# A minibinder for the fatty acid oxidation complex subunit alpha

The surface covered by the binder was made mostly of loops and combined a patch of nonpolar and aromatic side chains with a polar region rich in arginine. It belonged to the fatty acid oxidation complex subunit alpha, of which this sequence may be one domain.

Target: MKIFILRHGEAENFANTDAERQLTPRGRTESEAVAQACKARGFAHFDKVLVSPYIRAQQTWQETSAHFSAKSIQTCEDITPYGQSDQVFDFANAMIDVEKIETLLFVSHLPLVGYLTSEFVKDMTPPMFPTSGLVCIEFDPQTQRGEVLWHSKP

Starting binder, 68 residues: SSELFRRVSRFMPDYLKSLQAAPGSRFNSVRLTQLPAGDDPDDPDSPFFLAEYFDKDGNLLSSLEFDV

Predicted starting complex, target first:
Amino acid sequence: MKIFILRHGEAENFANTDAERQLTPRGRTESEAVAQACKARGFAHFDKVLVSPYIRAQQTWQETSAHFSAKSIQTCEDITPYGQSDQVFDFANAMIDVEKIETLLFVSHLPLVGYLTSEFVKDMTPPMFPTSGLVCIEFDPQTQRGEVLWHSKP
Amino acid sequence: SSELFRRVSRFMPDYLKSLQAAPGSRFNSVRLTQLPAGDDPDDPDSPFFLAEYFDKDGNLLSSLEFDV
């Protein structure tokens, strides 16, 4: 099955709270462009999408909607910047098994996107993500082995 | 110490290992600074960071400003 991990697009520096910081115009454009490139690679439909409650992550998902579709979309409180990668990995494995997920997309933040990549690819040190960066992982839920297939940057 | 600073500070040394793995790499150490957010220069929950990467002699090789 395929795991996709997307860091939110570039965000404005100023808002009433961090969770309310919105995407810049460049962050919107780059999020759409990365989704378009992912579609061109043959991946545009996801069985499940997990999105951080932070506005910049929600908006990043919204900007992909010209290219992406999903069977199920869920706001996930565990994938904020404070998310624990081991707990998220365990939750995702349970969901994959119960719901028979073949394509799973996370829309989240640094540092979690890096740590979460290493949860799926155990022999890999956590990679750096640019804003709107997207990683595709081939993951076998039975063997618990994963491999990064590509890392797309806007 | 902020929880966010601790989590990001753990991540940057792991990324340094990736930089060190490249052939001919001069990367030796990293310094992480939590940057001010808005009008509060001392906000421990600031989402903004500067990572600075140095060679063994303390010369700056690169820097990266990022948010969470």

All structures and binding effects here were computed and would need confirming by experiment. Each trial altered the current lead, the best design up to that point, and was compared with it.

## Trial 1: Phe48, Asp67 and Val68

The binder received aspartate in place of Phe48, glutamine in place of Asp67 and lysine in place of Val68. On the target, Phe48 had rested against Asn13 and Arg21, Asp67 had formed salt bridges with Arg7 and Arg21, and Val68 had touched Pro81 and Leu110.

Predicted binding was greatly reduced, and the starting design remained the current lead. The binder could not be placed reliably, so no single swap could be blamed.

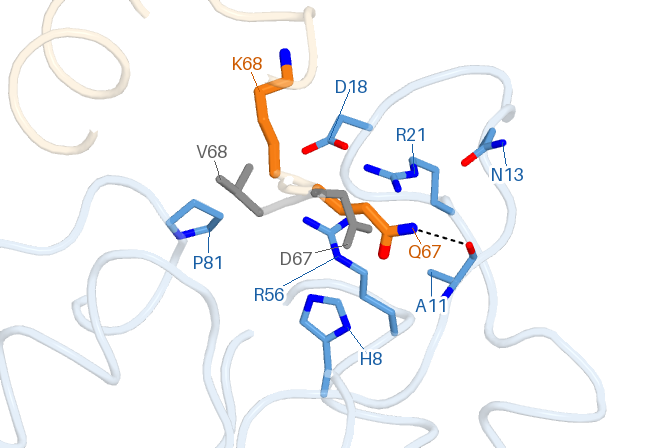
Gln67 and Lys68 near target Arg21, Arg56 and Pro81, with old side chains gray, new ones orange and target residues blue. Each close-up shows one of several predicted models, with close polar atoms joined by dashes; the text goes by what most predictions agree on, which may be fewer bonds.

## Trial 2: Gln34

Arginine went in place of Gln34, a binder strand residue with no lasting target contact.

The design ranked about level with the current lead and was not kept. Arg34 also made no lasting contact, which probably explained the indifference.

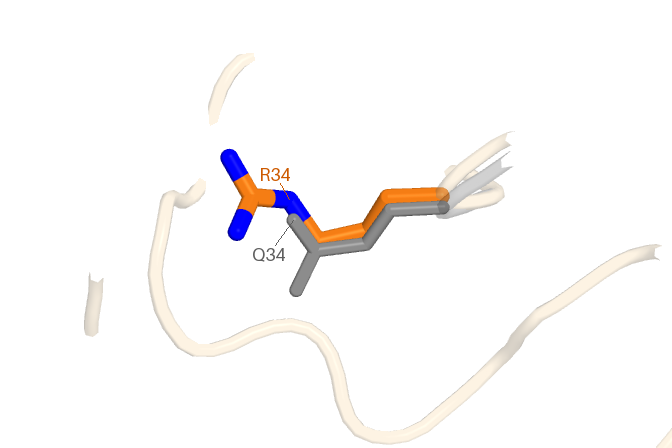
Arginine in place of Gln34, with no target residue close enough to draw.

## Trial 3: Arg7

Glutamine was tried in place of the binder's Arg7, in the first helix. The arginine had leaned on target Tyr82 and hydrogen-bonded with Gly83, Gln84 and Tyr115.

Predicted binding was essentially unchanged, and arginine stayed. Gln7 bonded to the backbone of target Tyr82, while binder Arg10 picked up a bond to Tyr115. A neutral, flexible hydrogen-bond donor apparently sufficed here.

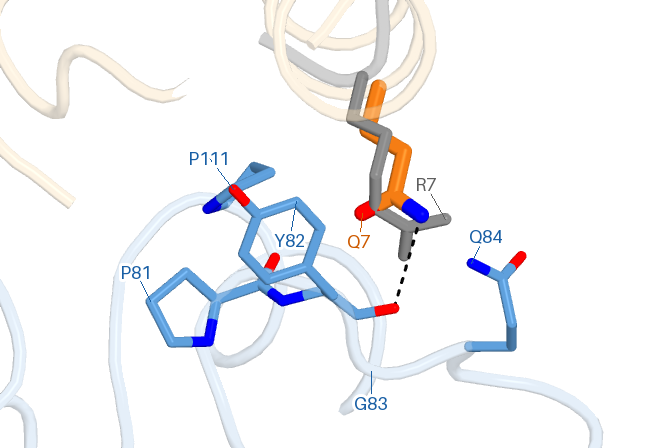
Glutamine in place of binder Arg7, near target Tyr82, Gly83 and Gln84.

## Trial 4: Val8, Tyr15 and Val68

This trial put proline in place of Val8, arginine in place of Tyr15 and alanine in place of Val68. The old residues had touched the target at Pro111, at Met128, and at Pro81 and Leu110, respectively.

The variant scored far below the current lead and was dropped. No dependable binding arrangement emerged. Proline may have disrupted the helix, though the other swaps also changed side chains facing nonpolar surface.

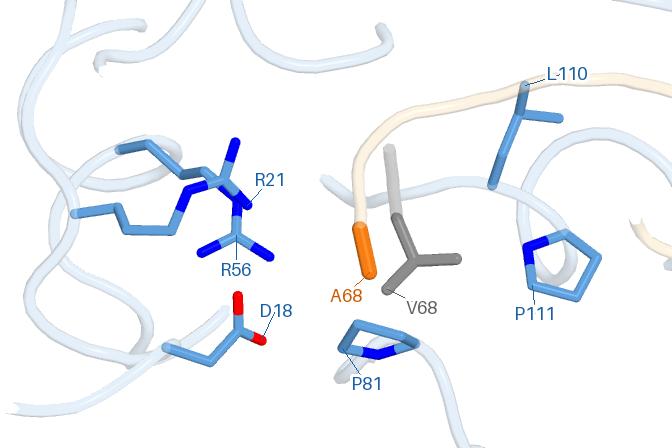
Alanine in place of Val68, near target Pro81, Leu110 and Pro111.

## Trial 5: Asp14, Pro47 and Phe48

The swaps were glutamate in place of Asp14, threonine in place of Pro47 and arginine in place of Phe48. Asp14 had lain against target Pro126, Pro47 against Asp18, and Phe48 against Asn13 and Arg21.

The result ranked lower and was set aside. Glu14 kept its contact and Thr47 added a hydrogen bond to Asp18, but Arg48 lost touch with Arg21. Repulsion between the arginines may have contributed.

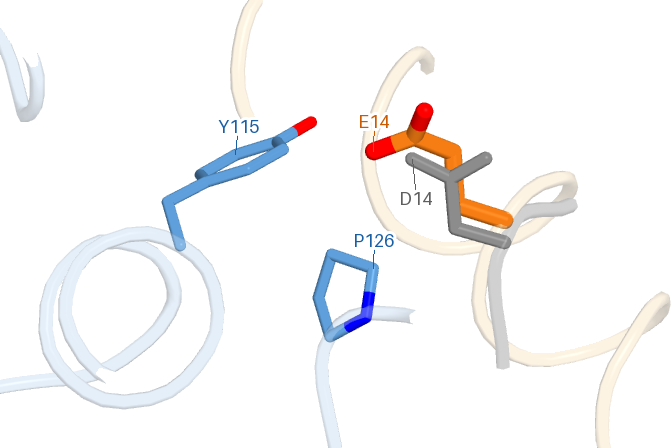
Glutamate in place of Asp14, near target Tyr115 and Pro126.

## Trial 6: Asp14, Phe48 and Phe66

Leucine went in place of Asp14, and tryptophan in place of both Phe48 and Phe66. Asp14 had met target Pro126, Phe48 had met Asn13 and Arg21, and Phe66 had only grazed the target's Arg7 and Leu110.

By the score this design was inferior, so the current lead stood. Leu14 still met Pro126 and Trp66 settled against Leu110, but Trp48 retained only Asn13. Losing Arg21 may have outweighed any benefit of larger nonpolar groups.

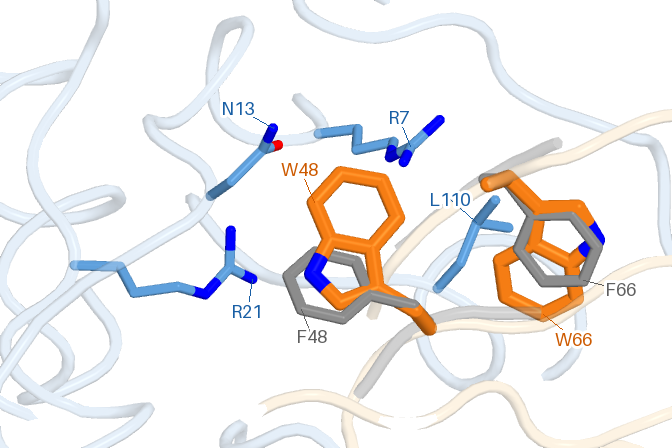
Tryptophan in place of Phe48 and Phe66, near target Arg7, Asn13, Arg21 and Leu110.

## Trial 7: Leu64

Glutamine was put in place of Leu64, a residue in the binder's third strand that just brushed target Met128.

Predicted binding improved, and this design became the current lead. Gln64 made the same marginal contact, so the contacts did not explain the gain. A polar side chain may have suited the edge of the interface.

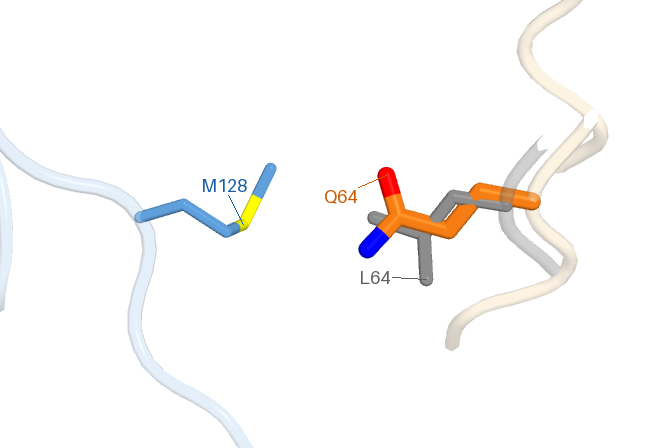
Glutamine in place of Leu64, beside target Met128.

## Trial 8: Arg7

Next came tyrosine in place of binder Arg7, which in the current lead touched target Tyr82 and bonded to the backbone of Tyr82 and Gly83.

The design scored below the current lead and was discarded. Tyr7 kept the Gly83 bond and reached Pro111 and Tyr115, but left Tyr82. Arginine and glutamine had both bonded to Tyr82, suggesting that a flexible donor fitted this loop better than a rigid ring.

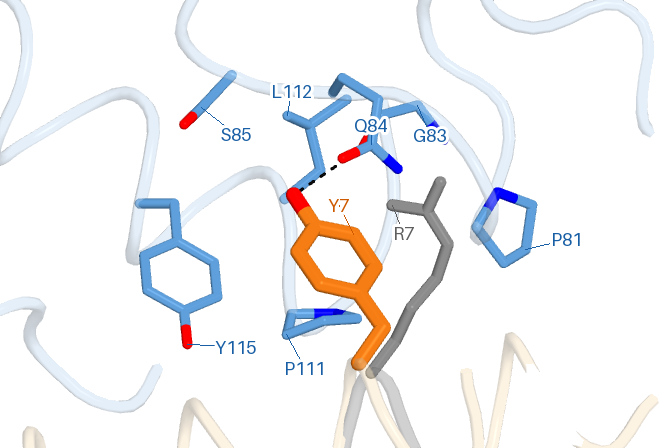
Tyrosine in place of binder Arg7, near target Gly83, Pro111 and Tyr115.

## Trial 9: Tyr15

Histidine went in place of the binder's Tyr15, whose ring lay on target Met128.

The ranking hardly moved, and tyrosine was retained. His15 preserved the contact, so a smaller ring seemed adequate against the methionine.

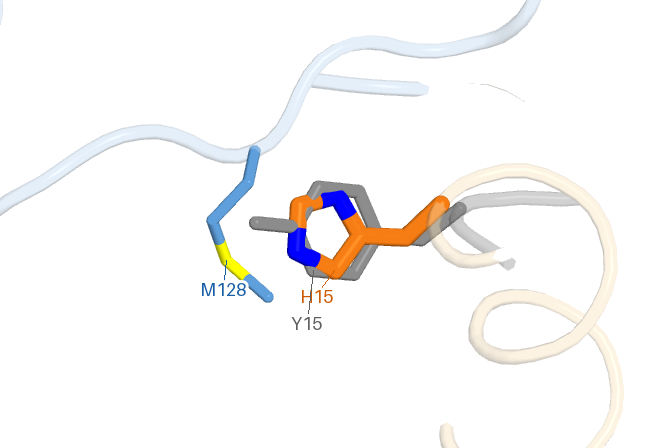
Histidine in place of Tyr15, beside target Met128.

## Trial 10: Asp14, Pro47 and Phe48

The binder took asparagine in place of Asp14, leucine in place of Pro47 and alanine in place of Phe48. Their target partners had been Pro126, Asp18, and the Asn13 and Arg21 pair, respectively.

Predicted binding was sharply reduced, and the swaps were not adopted. Asn14 and Leu47 kept their partners, while Ala48 held neither. Removing the ring was a plausible cause, although this trial did not isolate it.

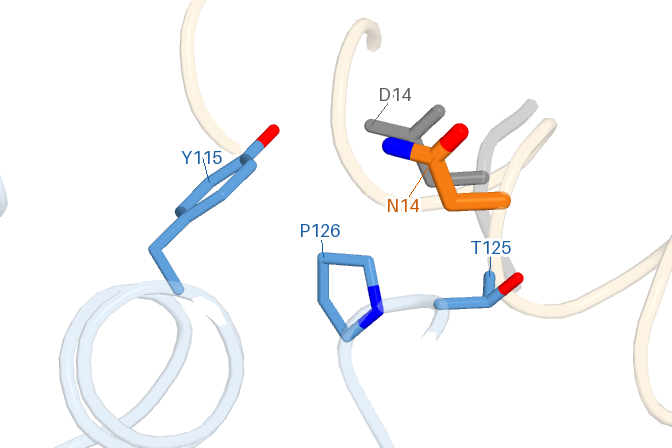
Asparagine in place of Asp14, near target Tyr115, Thr125 and Pro126.

## Trial 11: Phe48

The only swap was histidine in place of Phe48, the binder ring against target Asn13 and Arg21.

It ranked lower, so phenylalanine stayed. His48 touched Asn13 and bonded to its backbone, but lost Arg21. An arginine's flat, charged tip can stack on a benzene ring, and the new hydrogen bond apparently could not make up for the lost contact.

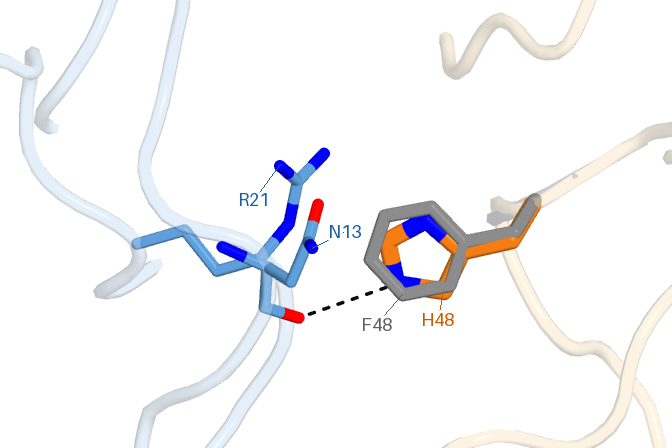
Histidine in place of Phe48, near target Asn13 and Arg21.

## Trial 12: Phe11, Tyr15 and Pro47

This variant carried leucine in place of Phe11, phenylalanine in place of Tyr15 and arginine in place of Pro47. Phe11 had nestled among target Leu110, Pro111, Tyr115, Pro126, Pro127 and Met128. Tyr15 had touched Met128, and Pro47 had touched Asp18.

It was far inferior by the score and went no further. Phe15 kept its contact and Arg47 gained a salt bridge with Asp18, but Leu11 lost Leu110, Pro127 and Met128. Poorer filling of that nonpolar patch was the likeliest, though unproven, explanation.

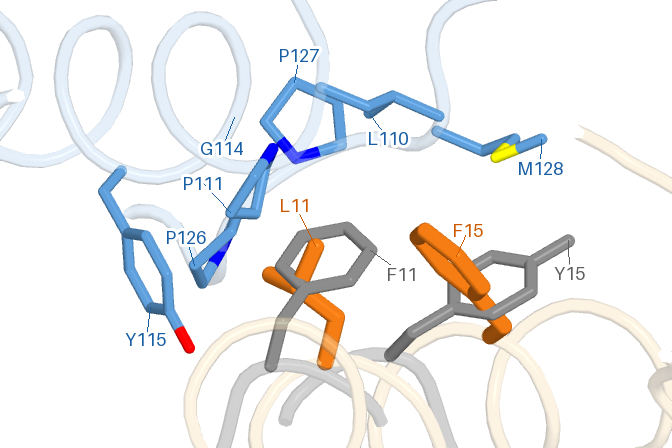
Leucine in place of Phe11 and phenylalanine in place of Tyr15, near target Pro111, Tyr115, Pro126 and Met128.

## Trial 13: Asp14, Pro47 and Val68

Leucine went in place of Asp14, lysine in place of Pro47 and tyrosine in place of Val68. Asp14 had contacted target Pro126, and Pro47 had contacted Asp18. Val68 had sat against Pro81 and Leu110, its backbone bonding to Arg21 and Arg56.

The design ranked much lower and was rejected. Leu14 shifted to Thr125, and Lys47 stayed by Asp18. Tyr68 traded the Arg21 bond for bonds to His8 and His109 and lost Leu110, while binder Phe11 lost Pro111. The bulkier terminal residue may have unsettled the fit.

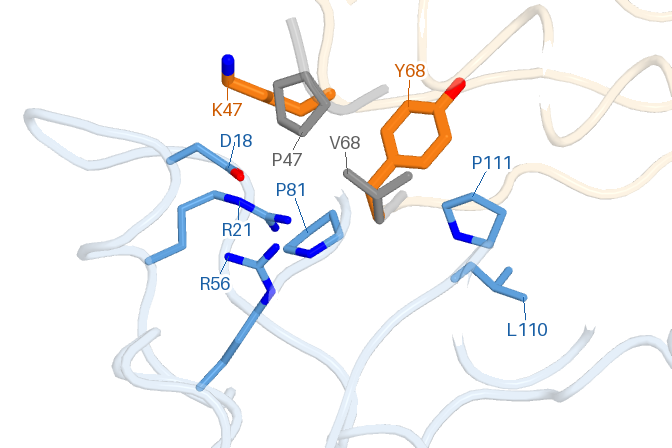
Tyrosine in place of Val68 and lysine in place of Pro47, near target Asp18, Arg21, Pro81 and Leu110.

## Trial 14: Glu3, Arg10 and Phe48

The swaps were asparagine in place of Glu3, isoleucine in place of Arg10 and tyrosine in place of Phe48. Glu3 had touched target Tyr82, Arg10 had bonded to Tyr115 through its backbone, and Phe48 had met Asn13 and Arg21.

The variant scored well below the current lead, which was kept. Its position on the target was too uncertain for contacts to explain the loss.

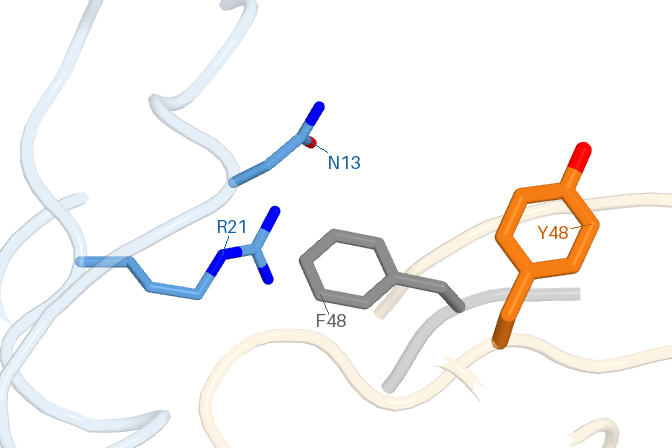
Tyrosine in place of Phe48, near target Asn13 and Arg21.

## Trial 15: Asp67

Asparagine was tried in place of binder Asp67, which had paired its charge with the target's Arg7 and Arg21.

Predicted binding was reduced, and aspartate remained. Asn67 kept a backbone hydrogen bond to target Arg7 but lost the salt bridges. Because the two side chains are nearly the same size, the negative charge was probably what mattered.

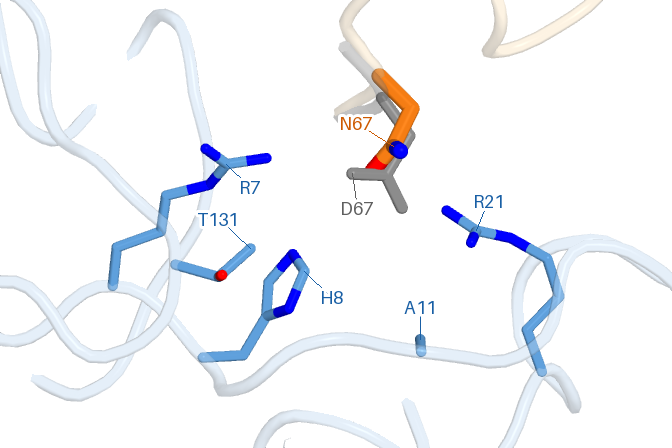
Asparagine in place of Asp67, near target Arg7 and Arg21.

## Trial 16: Asp14, Gln64 and Asp67

The binder received valine in place of Asp14, leucine in place of Gln64 and proline in place of Asp67. Asp14 had touched target Pro126, Gln64 had skimmed Met128, and Asp67 had bridged the target's Arg7 and Arg21.

This combination ranked far lower and was abandoned. Val14 touched Thr125 and Pro126, Leu64 remained marginal, and Pro67 formed no salt bridge. Losing that charge and undoing the swap from trial 7 probably both contributed.

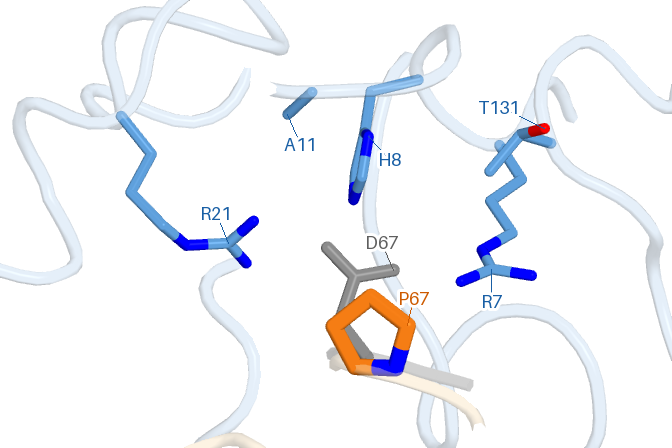
Proline in place of Asp67, near target Arg7 and Arg21.

## Trial 17: Pro13, Phe27 and Arg31

Serine went in place of Pro13, alanine in place of Phe27 and lysine in place of Arg31. These binder residues, in the first helix, a loop and the first strand, had no persistent target contact.

The design scored above the current lead and replaced it. The new residues made no persistent contact either, but binder Met12 came against target Met128. The gain was probably indirect, perhaps from removing a helix proline, but no swap was tested alone.

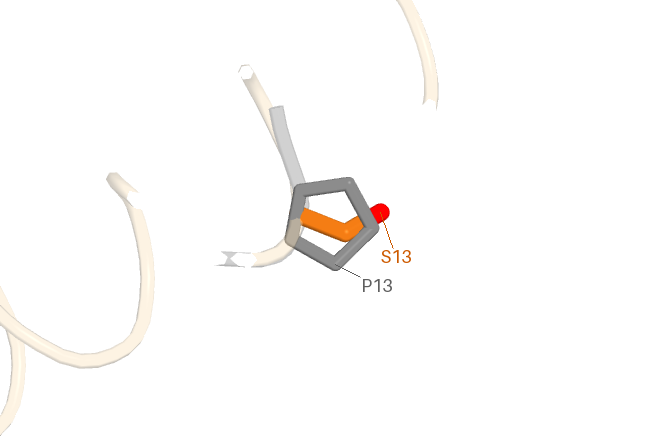
Serine in place of Pro13, with no target residue close enough to draw.

## The resulting design

The best design came from trial 17 and carried Ser13, Ala27, Lys31 and Gln64. It ranked far higher than the start, with a confidently predicted interface.

Final binder: SSELFRRVSRFMSDYLKSLQAAPGSRANSVKLTQLPAGDDPDDPDSPFFLAEYFDKDGNLLSSQEFDV

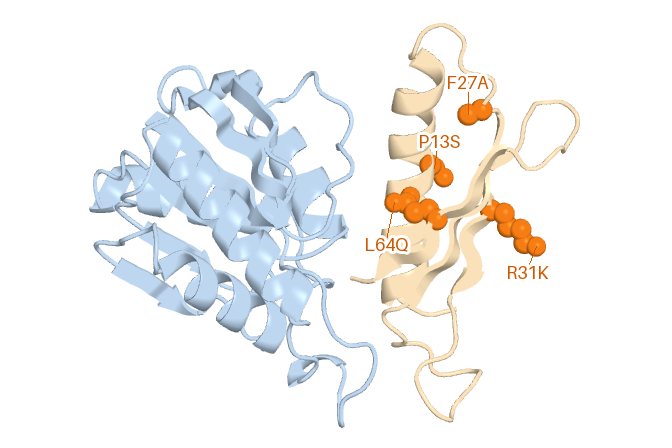
The final complex, with the target pale blue, the binder pale orange and side chains that differ from the start as orange spheres.

## What this target wanted from a binder

The predictions favored an aspartate at binder position 67 to pair with target Arg7 and Arg21, and a phenylalanine at 48 against Asn13 and Arg21. Position 7 suited a flexible hydrogen-bond donor for the Tyr82 loop, and 15 accepted either tyrosine or histidine against Met128.

They also favored keeping Phe11 in the nonpolar patch, Val8 against target Pro111 and a compact Val68 against Pro81 and Leu110, although these were changed only alongside other residues. The predicted gains came from outside the main contacts, through a polar residue at 64 and the combined swaps at 13, 27 and 31.

The changes to avoid, by these predictions, were neutralizing position 67, putting tyrosine at 7, and giving up the contact between position 48 and target Arg21, even in exchange for a new hydrogen bond.